# Minibinder design against antilipopolysaccharide factor isoform 5

The target is antilipopolysaccharide factor isoform 5 from Penaeus chinensis.

Target sequence: MTSSTSRASVFPLVCFLLIASASARPQLGDILGSLVTTFVENAVKTTETTILDNYCLLSRSPYLKKLEVHYRAELKCPGWTTIVGKGRDHTNPTNSELDAIKDFIRQALEKGLVTDEEAAQYL

Starting binder: MVEMLADLLRAAADNDDERDFSKVAEAMVFYLYFNGNEGEVEEALEYLRALRRMMRRRPRSRRQRRMMKILERLYRTVERRLRELQRESA

Modelled complex:
């Protein structure tokens, strides 16, 4: 059930947009905004990864900058720390993901959660 | 889906509605990047070329000039997407 909804989540909005476009209405901009929001939510990718033997979630999200697709990323390791690593503003999503990991590790260093030796492999 | 989005772009341009024009352009980029196949991207380029020709013949209000700038950006982005897909299929 849940796996089928991710593919189907775009379909209801596409159907709604088709209906809305046929019925001349003043809210077209709001409907298009909702459609874009749904496309963005469906394009979010979250992967599981391990940072220094800790379970972590690495996510990336697309956004548009002058109609060009860019990515932002976050690294969270909820069983370990509340730190959120953030990476932004790359057209290559891998670069945003790498920035998120580095940002996380720099914050962990500052808080004494990792040693310089542990951090070196990520920086 | 491409034809519908292209028709909405044309309608927004006809109505001098830059806000809607920009939002439809964004929706087209997301659709083509995350759901569109090579054929749909080619179809989109055909519609955008036609729209560009039509808009070039219009009197150029301030809003029409801004929408033309948006259209040129949209065209470049969709063209880049086509090249990416062609590399993947080669």
């Amino acid at each position: 059930m849940t796996s089928s909804t991710s593919r189907a989540s775009v379909f209801p909005l596409v159907c709604f947009l088709l209906i809305a476009s046929a019925s001349a209405r003043p809210q077209l901009g709001d409907i298009l905004g909702s459609l874009v929001t749904t496309f963005v939510e469906n394009a979010v990718k979250t992967t599981e990864t391990t940072i220094l033997d800790n379970y972590c979630l690495l996510s990336r999200s697309p956004y548009l900058k002058k109609l060009e697709v860019h990515y932002r990323a976050e690294l969270k390791c909820p069983g370990w720390t509340t730190i959120v690593g953030k990476g932004r503003d790359h057209t290559n999503p891998t670069n945003s993901e790498l920035d998120a990991i580095k940002d996380f590790i720099r914050q962990a260093l500052e808080k004494g959660l990792v040693t310089d030796e542990e951090a070196a492999q990520y920086l | 889906m491409v034809e519908m989005l292209a028709d909405l772009l044309r309608a927004a341009a006809d109505n001098d509605d830059e806000r809607d024009f920009s939002k439809v352009a964004e929706a087209m980029v997301f659709y083509l990047y995350f759901n569109g196949n090579e054929g749909e991207v080619e179809e989109a380029l055909e519609y955008l070329r036609a729209l560009r020709r039509m808009m070039r013949r219009r009197p150029r209000s301030r809003r029409q000039r801004r929408m033309m700038k948006i259209l040129e950006r949209l065209y470049r982005t969709v063209e880049r997407r086509l090249r990416e897909l062609q590399r993947e299929s080669a």

All structures and changes in binding described here are computed predictions, and none has been measured.

## Trial 1: R80K

Swapping R80K in the binder's fourth helix leaves predicted binding about the same. The arginine forms a salt bridge with target E68, while the lysine keeps the positive charge but finds no lasting partner. Since losing the bridge costs so little, it seems a minor part of this interface. The starting design remains the current lead.

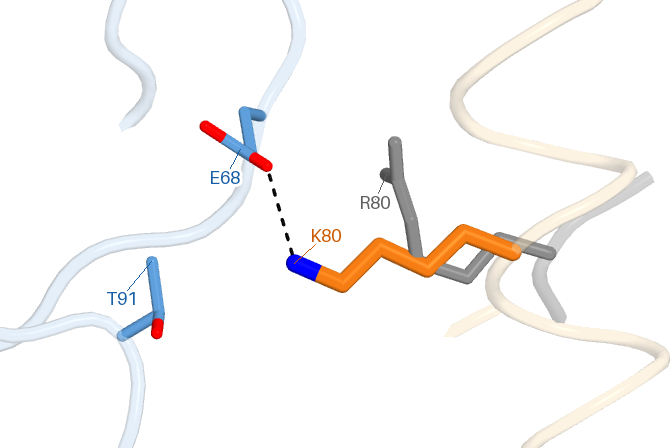
R80K near target E68 and T91, with the old side chain gray, the new one orange and the target's residues blue. Each close-up shows one of several predicted models, with close polar atoms joined by dashes; only those that persist from model to model count as bonds in the text.

## Trial 2: A11E and D20I

With A11E and D20I, the design is a better predicted binder. In the first helix, E11 forms a salt bridge with target R25, where alanine had no regular contact. In the second, I20 lies against target L28 as the aspartate did, but offers that leucine a hydrocarbon surface instead of a charge. Binder M4, L8 and T77 also pick up contacts with target F16, I19 and L67, respectively, while E26 loses its contact with target L67. Either swap could explain the gain, and both enter the current lead.

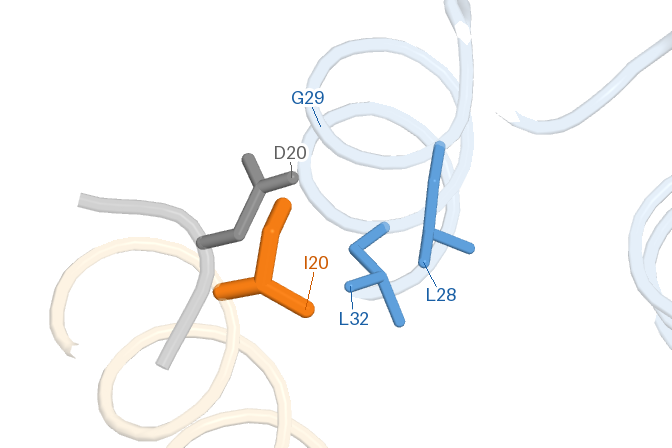
D20I beside target L28, G29 and L32.

## Trial 3: I20L, F30Y, Y33W and E38Q

Together, I20L, F30Y, Y33W and E38Q make no appreciable difference to the modelled interaction. Binder L20 still meets target L28, and W33 still meets target V69. Y30 keeps target V36, F39, V40 and L64 but gives up P62 and Y63, and binder K23 loses target L32. Position 38 has no consistent contact either way. These conservative swaps may each be tolerated, or their effects may cancel. None is kept.

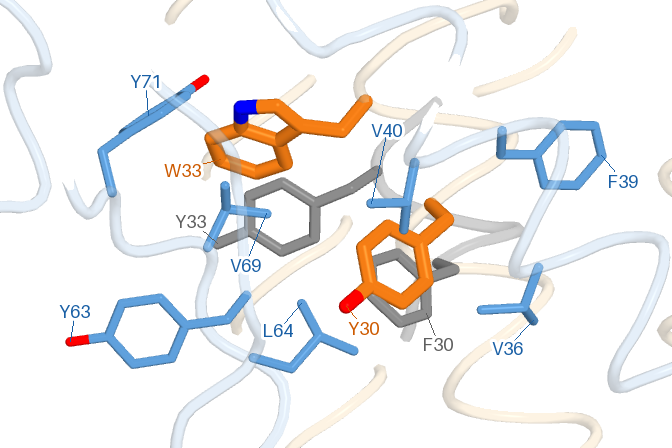
F30Y and Y33W with target V36, F39, V40, Y63, L64, V69 and Y71.

## Trial 4: F30L

F30L alone is predicted to strengthen binding. This residue in the binder's second helix faces a hydrophobic patch where a target helix meets a strand. Leucine retains target V36, F39, V40 and L64 and lets go of P62 and Y63, while binder F34, a turn away, now reaches target Y71. The smaller, more flexible side chain may fit the patch more comfortably and let its neighbour settle in. The design becomes the current lead.

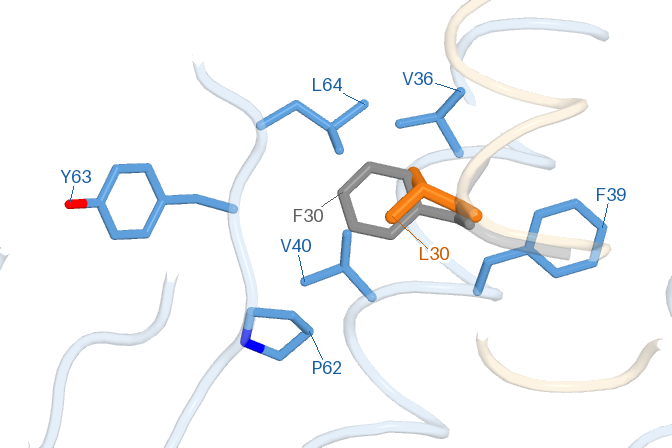
F30L among target V36, F39, V40, P62, Y63 and L64.

## Trial 5: E26A and L74K

The modelled interaction gets much weaker with E26A and L74K. In the current lead, binder E26 rests against target L64, and L74, in the fourth helix, grazes target L67. The variant cannot be placed on the target with confidence, so its contacts are unknown. Alanine may leave target L64 uncovered, or lysine may bring a charge into a spot that needs to be nonpolar. Both swaps are dropped.

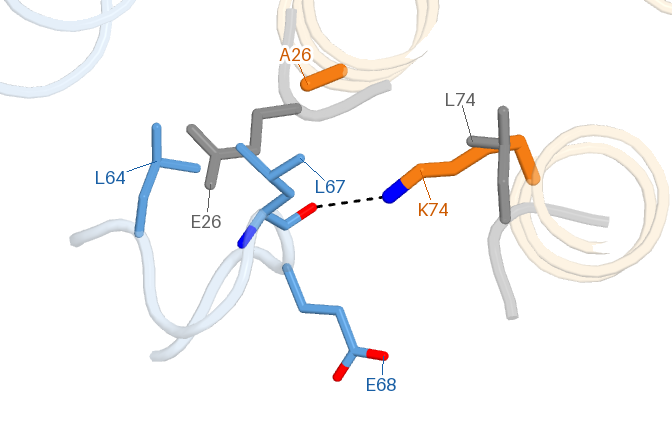
E26A and L74K near target L64, L67 and E68.

## Trial 6: M1Q, N35H, I70V and R80E

Combining M1Q, N35H, I70V and R80E gives a poorer predicted binder. At the binder's N terminus, methionine's contact with target P12 becomes a light brush with P12 and F16. H35 and V70 stay at the fringes of target F39 and L67. E80 loses the bridge to target E68 and now shares its charge, which could matter more than the lost bridge did in trial 1. Binder L8, I20 and Y31 also lose target L28, L32 and F39, respectively. The current lead stands.

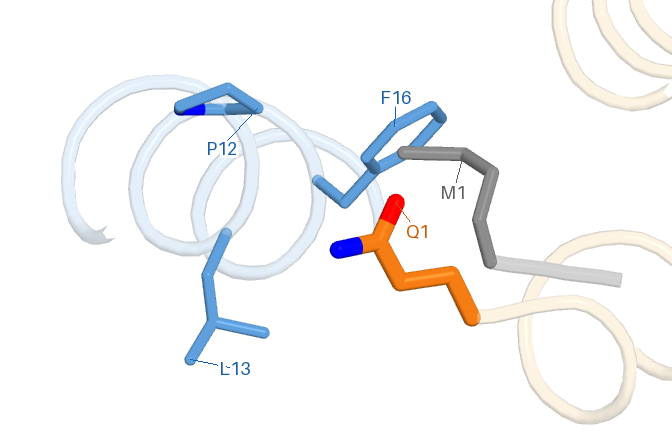
M1Q near target P12, L13 and F16.

## Trial 7: N35I

The single swap N35I is predicted to weaken binding sharply. Locally it looks attractive: at the end of the binder's second helix, isoleucine sits against target F39, which asparagine only skims. However, the binder moves on the target, with M4 losing target F16 and L8 losing target I19 and L28. The new hydrophobic contact appears to come at the expense of the first helix's fit. N35 stays.

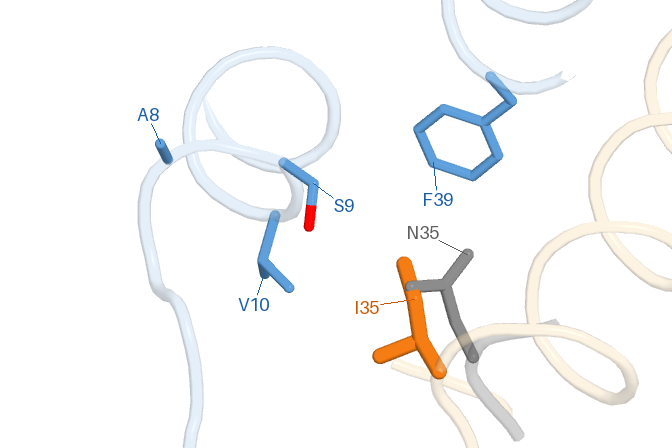
N35I with target A8, S9, V10 and F39.

## Trial 8: Y31F, Y33F and F34W

Y31F, Y33F and F34W yield a far poorer predicted binder, although all three positions remain aromatic. Binder F31 loses the tyrosine's contact with target F39, while F33 keeps target V69. W34 retains target A43 and gains F39, but leaves the strand residues P62, V69 and Y71. Binder K23 gains target G29, and I20 loses target L32. The indole may be too large for the space F34 occupies, though its effect is not separated from the others. All are discarded.

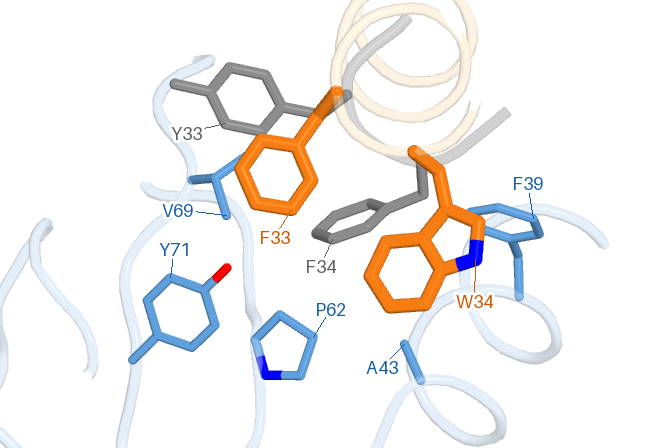
F34W and Y33F with target F39, A43, P62, V69 and Y71.

## Trial 9: I20D and S22L

Predicted binding falls steeply with I20D and S22L. Restoring aspartate at binder position 20 keeps target L28 but loses L32. Leucine at 22 reaches target L67, which serine did not, yet the binder changes position and its first helix loses target F16, I19 and L28. The result fits a preference for a nonpolar residue at 20, but the added bulk at 22 could also be responsible. The current lead keeps I20 and S22.

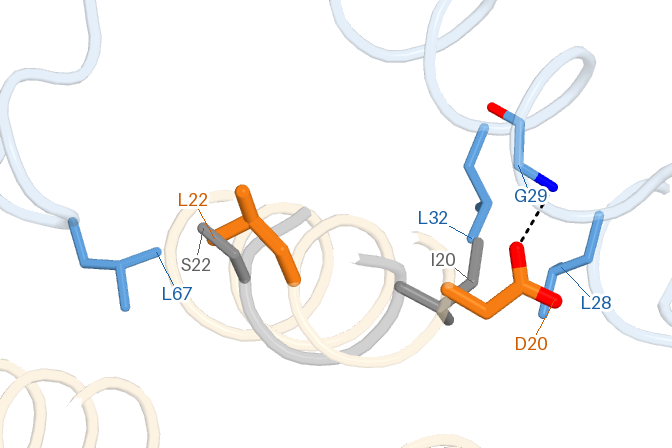
I20D and S22L near target L28, G29, L32 and L67.

## Trial 10: V24I, V29M, Y31I and T77H

The set V24I, V29M, Y31I and T77H makes the modelled interaction far weaker. Binder I24 still touches target L32, but M29 keeps only L67, losing L64, and I31 trades target F39 for a glancing contact with L13. H77 lies against target L67 and E68, and its hydrogen bond goes to the backbone of K66 rather than L67. Binder K23 and F34 gain target G29 and F39, while the first helix again loses target F16, I19 and L28. The cause cannot be pinned on one swap, and none is adopted.

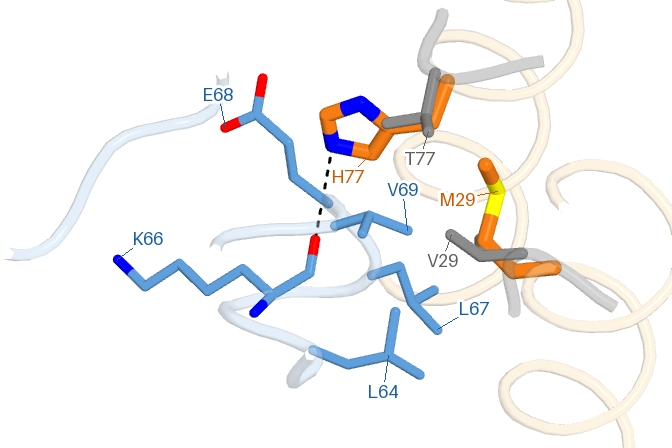
T77H and V29M with target L64, K66, L67, E68 and V69.

## Trial 11: L8I, E26Q and Y33W

L8I, E26Q and Y33W together are predicted to strengthen binding. Binder I8 keeps target I19 and L28, and W33 keeps target V69. The visible difference is at 26, where glutamine touches target L67 as well as L64. A neutral amide should be easier than a carboxylate to bury against leucines, although the other swaps may contribute, and Y33W also appeared in the unchanged result of trial 3. All three join the current lead.

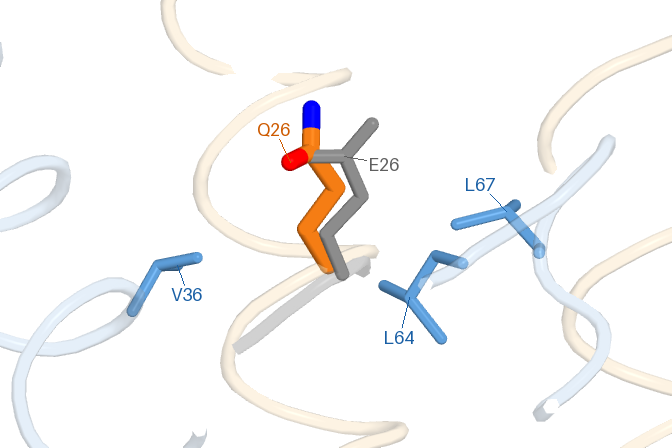
E26Q near target V36, L64 and L67.

## Trial 12: K23L

On its own, K23L produces a much poorer predicted binder. In the binder's second helix, leucine keeps lysine's contacts with target G29 and L32 and adds G33. Binder V29 gains target L64, but V24 loses target L32 and Y31 loses target F39. Glycines leave a flat stretch on the target helix, and with these neighbours a branched side chain there may disturb how the helices meet. The swap is not carried forward.

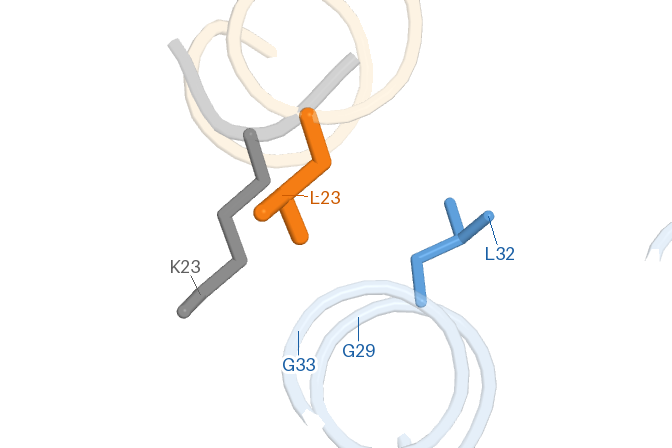
K23L against target G29, L32 and G33.

## Trial 13: L5A and V24I

Pairing L5A with V24I is predicted to weaken binding greatly. Binder L5, in the first helix, only brushes target L32, and alanine falls short of it. I24 maintains valine's contact with that leucine. Although binder V29 gains target L64, I20, Y31 and F34 lose target L32, F39 and Y71, respectively. Extra bulk at 24 may crowd the interface, consistent with trial 10, or trimming L5 may loosen the binder's own core. The current lead is unchanged.

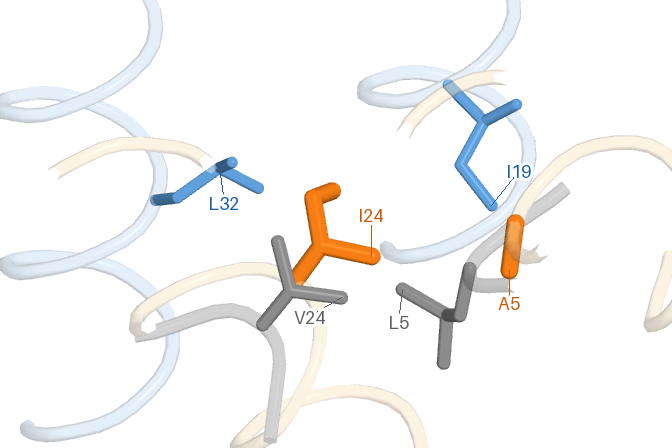
V24I and L5A near target I19 and L32.

## Trial 14: W33E, T77Y and R80I

With W33E, T77Y and R80I, the modelled interaction weakens severely. Binder E33 still meets target V69, but puts a charge where a broad ring covered the valine. Y77 loses threonine's hydrogen bond to the backbone of target L67 and keeps only slight contact, while I80 leaves target E68. Binder F34 also comes away from target V69 and Y71. Given trial 1, the lost salt bridge alone seems an unlikely explanation. None of these swaps is retained.

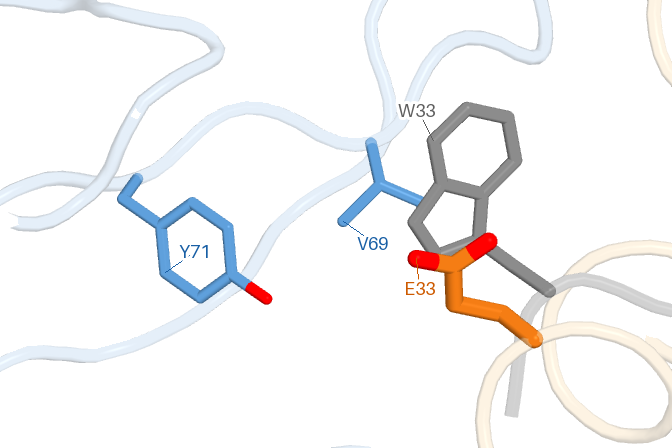
W33E beside target V69 and Y71.

## Trial 15: R19E, K23L, V24A and I70M

R19E, K23L, V24A and I70M make a better predicted binder. Binder position 19 has no persistent target contact with either charge. L23 lies on target G29 and L32, without the G33 contact of trial 12. A24 draws back to the edge of target L32, which binder I8 now reaches, and M70 makes fuller contact with target L67 than isoleucine did.

Since K23L alone was strongly unfavorable, its companions evidently matter. Shrinking position 24 may make room for leucine next door, but no variant isolates that pair. All four swaps pass into the current lead.

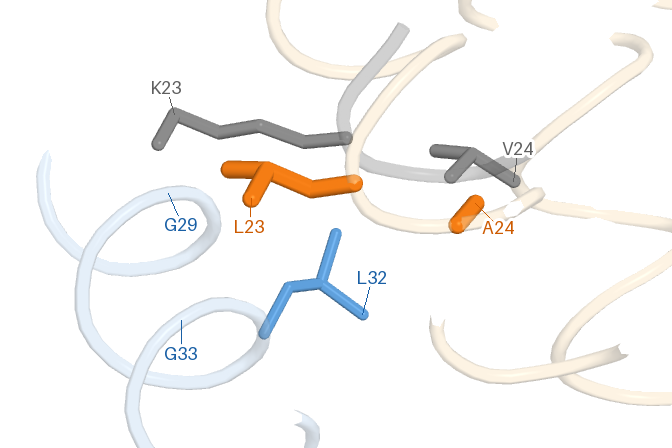
K23L and V24A with target G29, L32 and G33.

## Trial 16: A25F, L30I and R80I

A much poorer predicted binder results from A25F, L30I and R80I. Binder F25 touches target L67 as alanine did, but Q26 and V29 lose that leucine, suggesting the ring displaces them. I30, branched closer to the backbone than leucine, holds target F39 and V40 but loses V36 and L64. I80 gives up target E68, which pairs with binder R73 instead, easing R73 away from the like charge of target K66. Binder M1 and A27 gain target F39, but these gains do not compensate. The current lead stays.

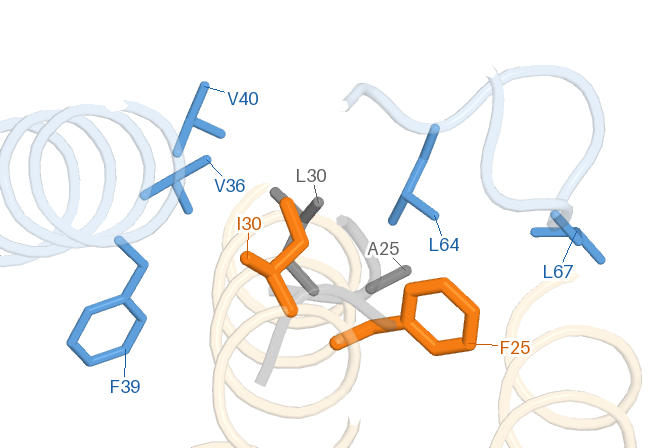
L30I and A25F with target V36, F39, V40, L64 and L67.

## Trial 17: N15D and R73W

Predicted binding holds about level with N15D and R73W. Binder D15, in the first helix, adds a salt bridge to target R25. W73 keeps arginine's contacts with target K66 and L67 while removing a positive charge next to K66. Both swaps look sensible electrostatically, and the contacts do not explain why they bring no gain. Neither is kept.

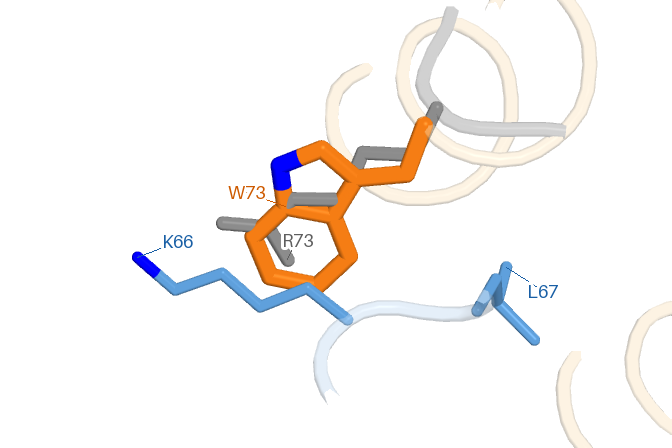
R73W beside target K66 and L67.

## Trial 18: I8N, L23Q and L30F

The modelled interaction becomes far weaker with I8N, L23Q and L30F. Binder N8 keeps target L28 but loses L32, and Q23 still meets target G29 and L32, so both place polar amides against leucines. F30 regains target P62 and Y63, a broader footprint that was already less favorable than leucine's in trial 4. Binder I20, Q26 and F34 lose target L32, L67 and V69, respectively. Each swap may contribute, and all are set aside.

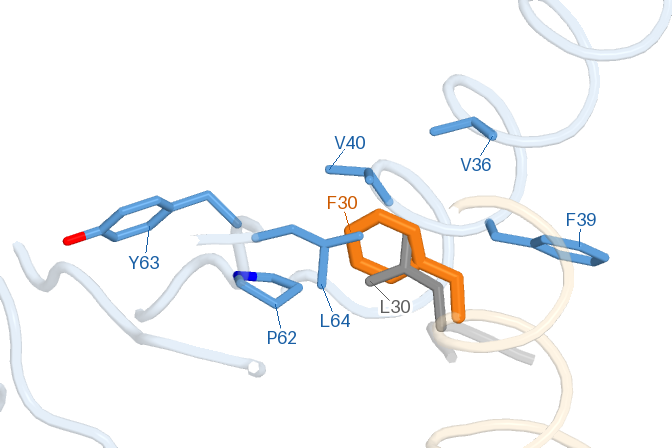
L30F among target V36, F39, V40, P62, Y63 and L64.

## The best design and what the target favors

The best design is the one from trial 15, a far better predicted binder than the start, with a confidently modelled interface. It carries L8I, A11E, R19E, D20I, K23L, V24A, E26Q, F30L, Y33W and I70M.

Final binder: MVEMLADILREAADNDDEEIFSLAAQAMVLYLWFNGNEGEVEEALEYLRALRRMMRRRPRSRRQRRMMKMLERLYRTVERRLRELQRESA

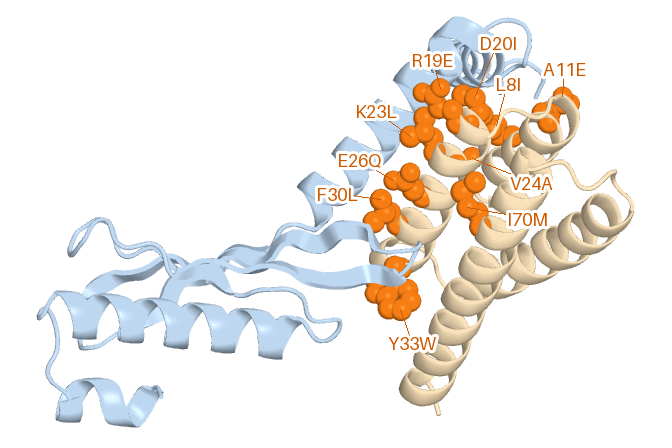
The whole final complex, with the target pale blue, the binder pale orange and side chains that differ from the start as orange spheres.

The predictions favor a largely nonpolar interface carried by the binder's second helix. The best-supported choice is leucine rather than phenylalanine at binder position 30, facing target V36, F39, V40 and L64. Beside it, the best design has aromatics: Y31 on target F39, W33 on V69, and F34 across A43, P62, V69 and Y71. Target L28 and L32 appear to prefer aliphatic partners at binder positions 8 and 20. Leucine at 23 is favored only in the company of other swaps, possibly because it needs a small residue at 24.

Target L64 and L67 are covered by binder V29 and a neutral Q26, with A25 and M70 also on L67 and T77 hydrogen bonding to its backbone. Salt bridges seem secondary. The final model pairs binder D17 with target R25 and R80 with target E68, but losing the latter with lysine, or adding a bridge from position 15, made little predicted difference.

The predictions argue against N35I and against K23L by itself. More tentatively, because these swaps came in groups, they discourage extra bulk at binder positions 22, 24, 25, 34 and 77, polar residues at 8 and 20, and charges at 33 and 74. Above all, they disfavor gaining a local contact at the cost of the existing fit against the target's helices and strands.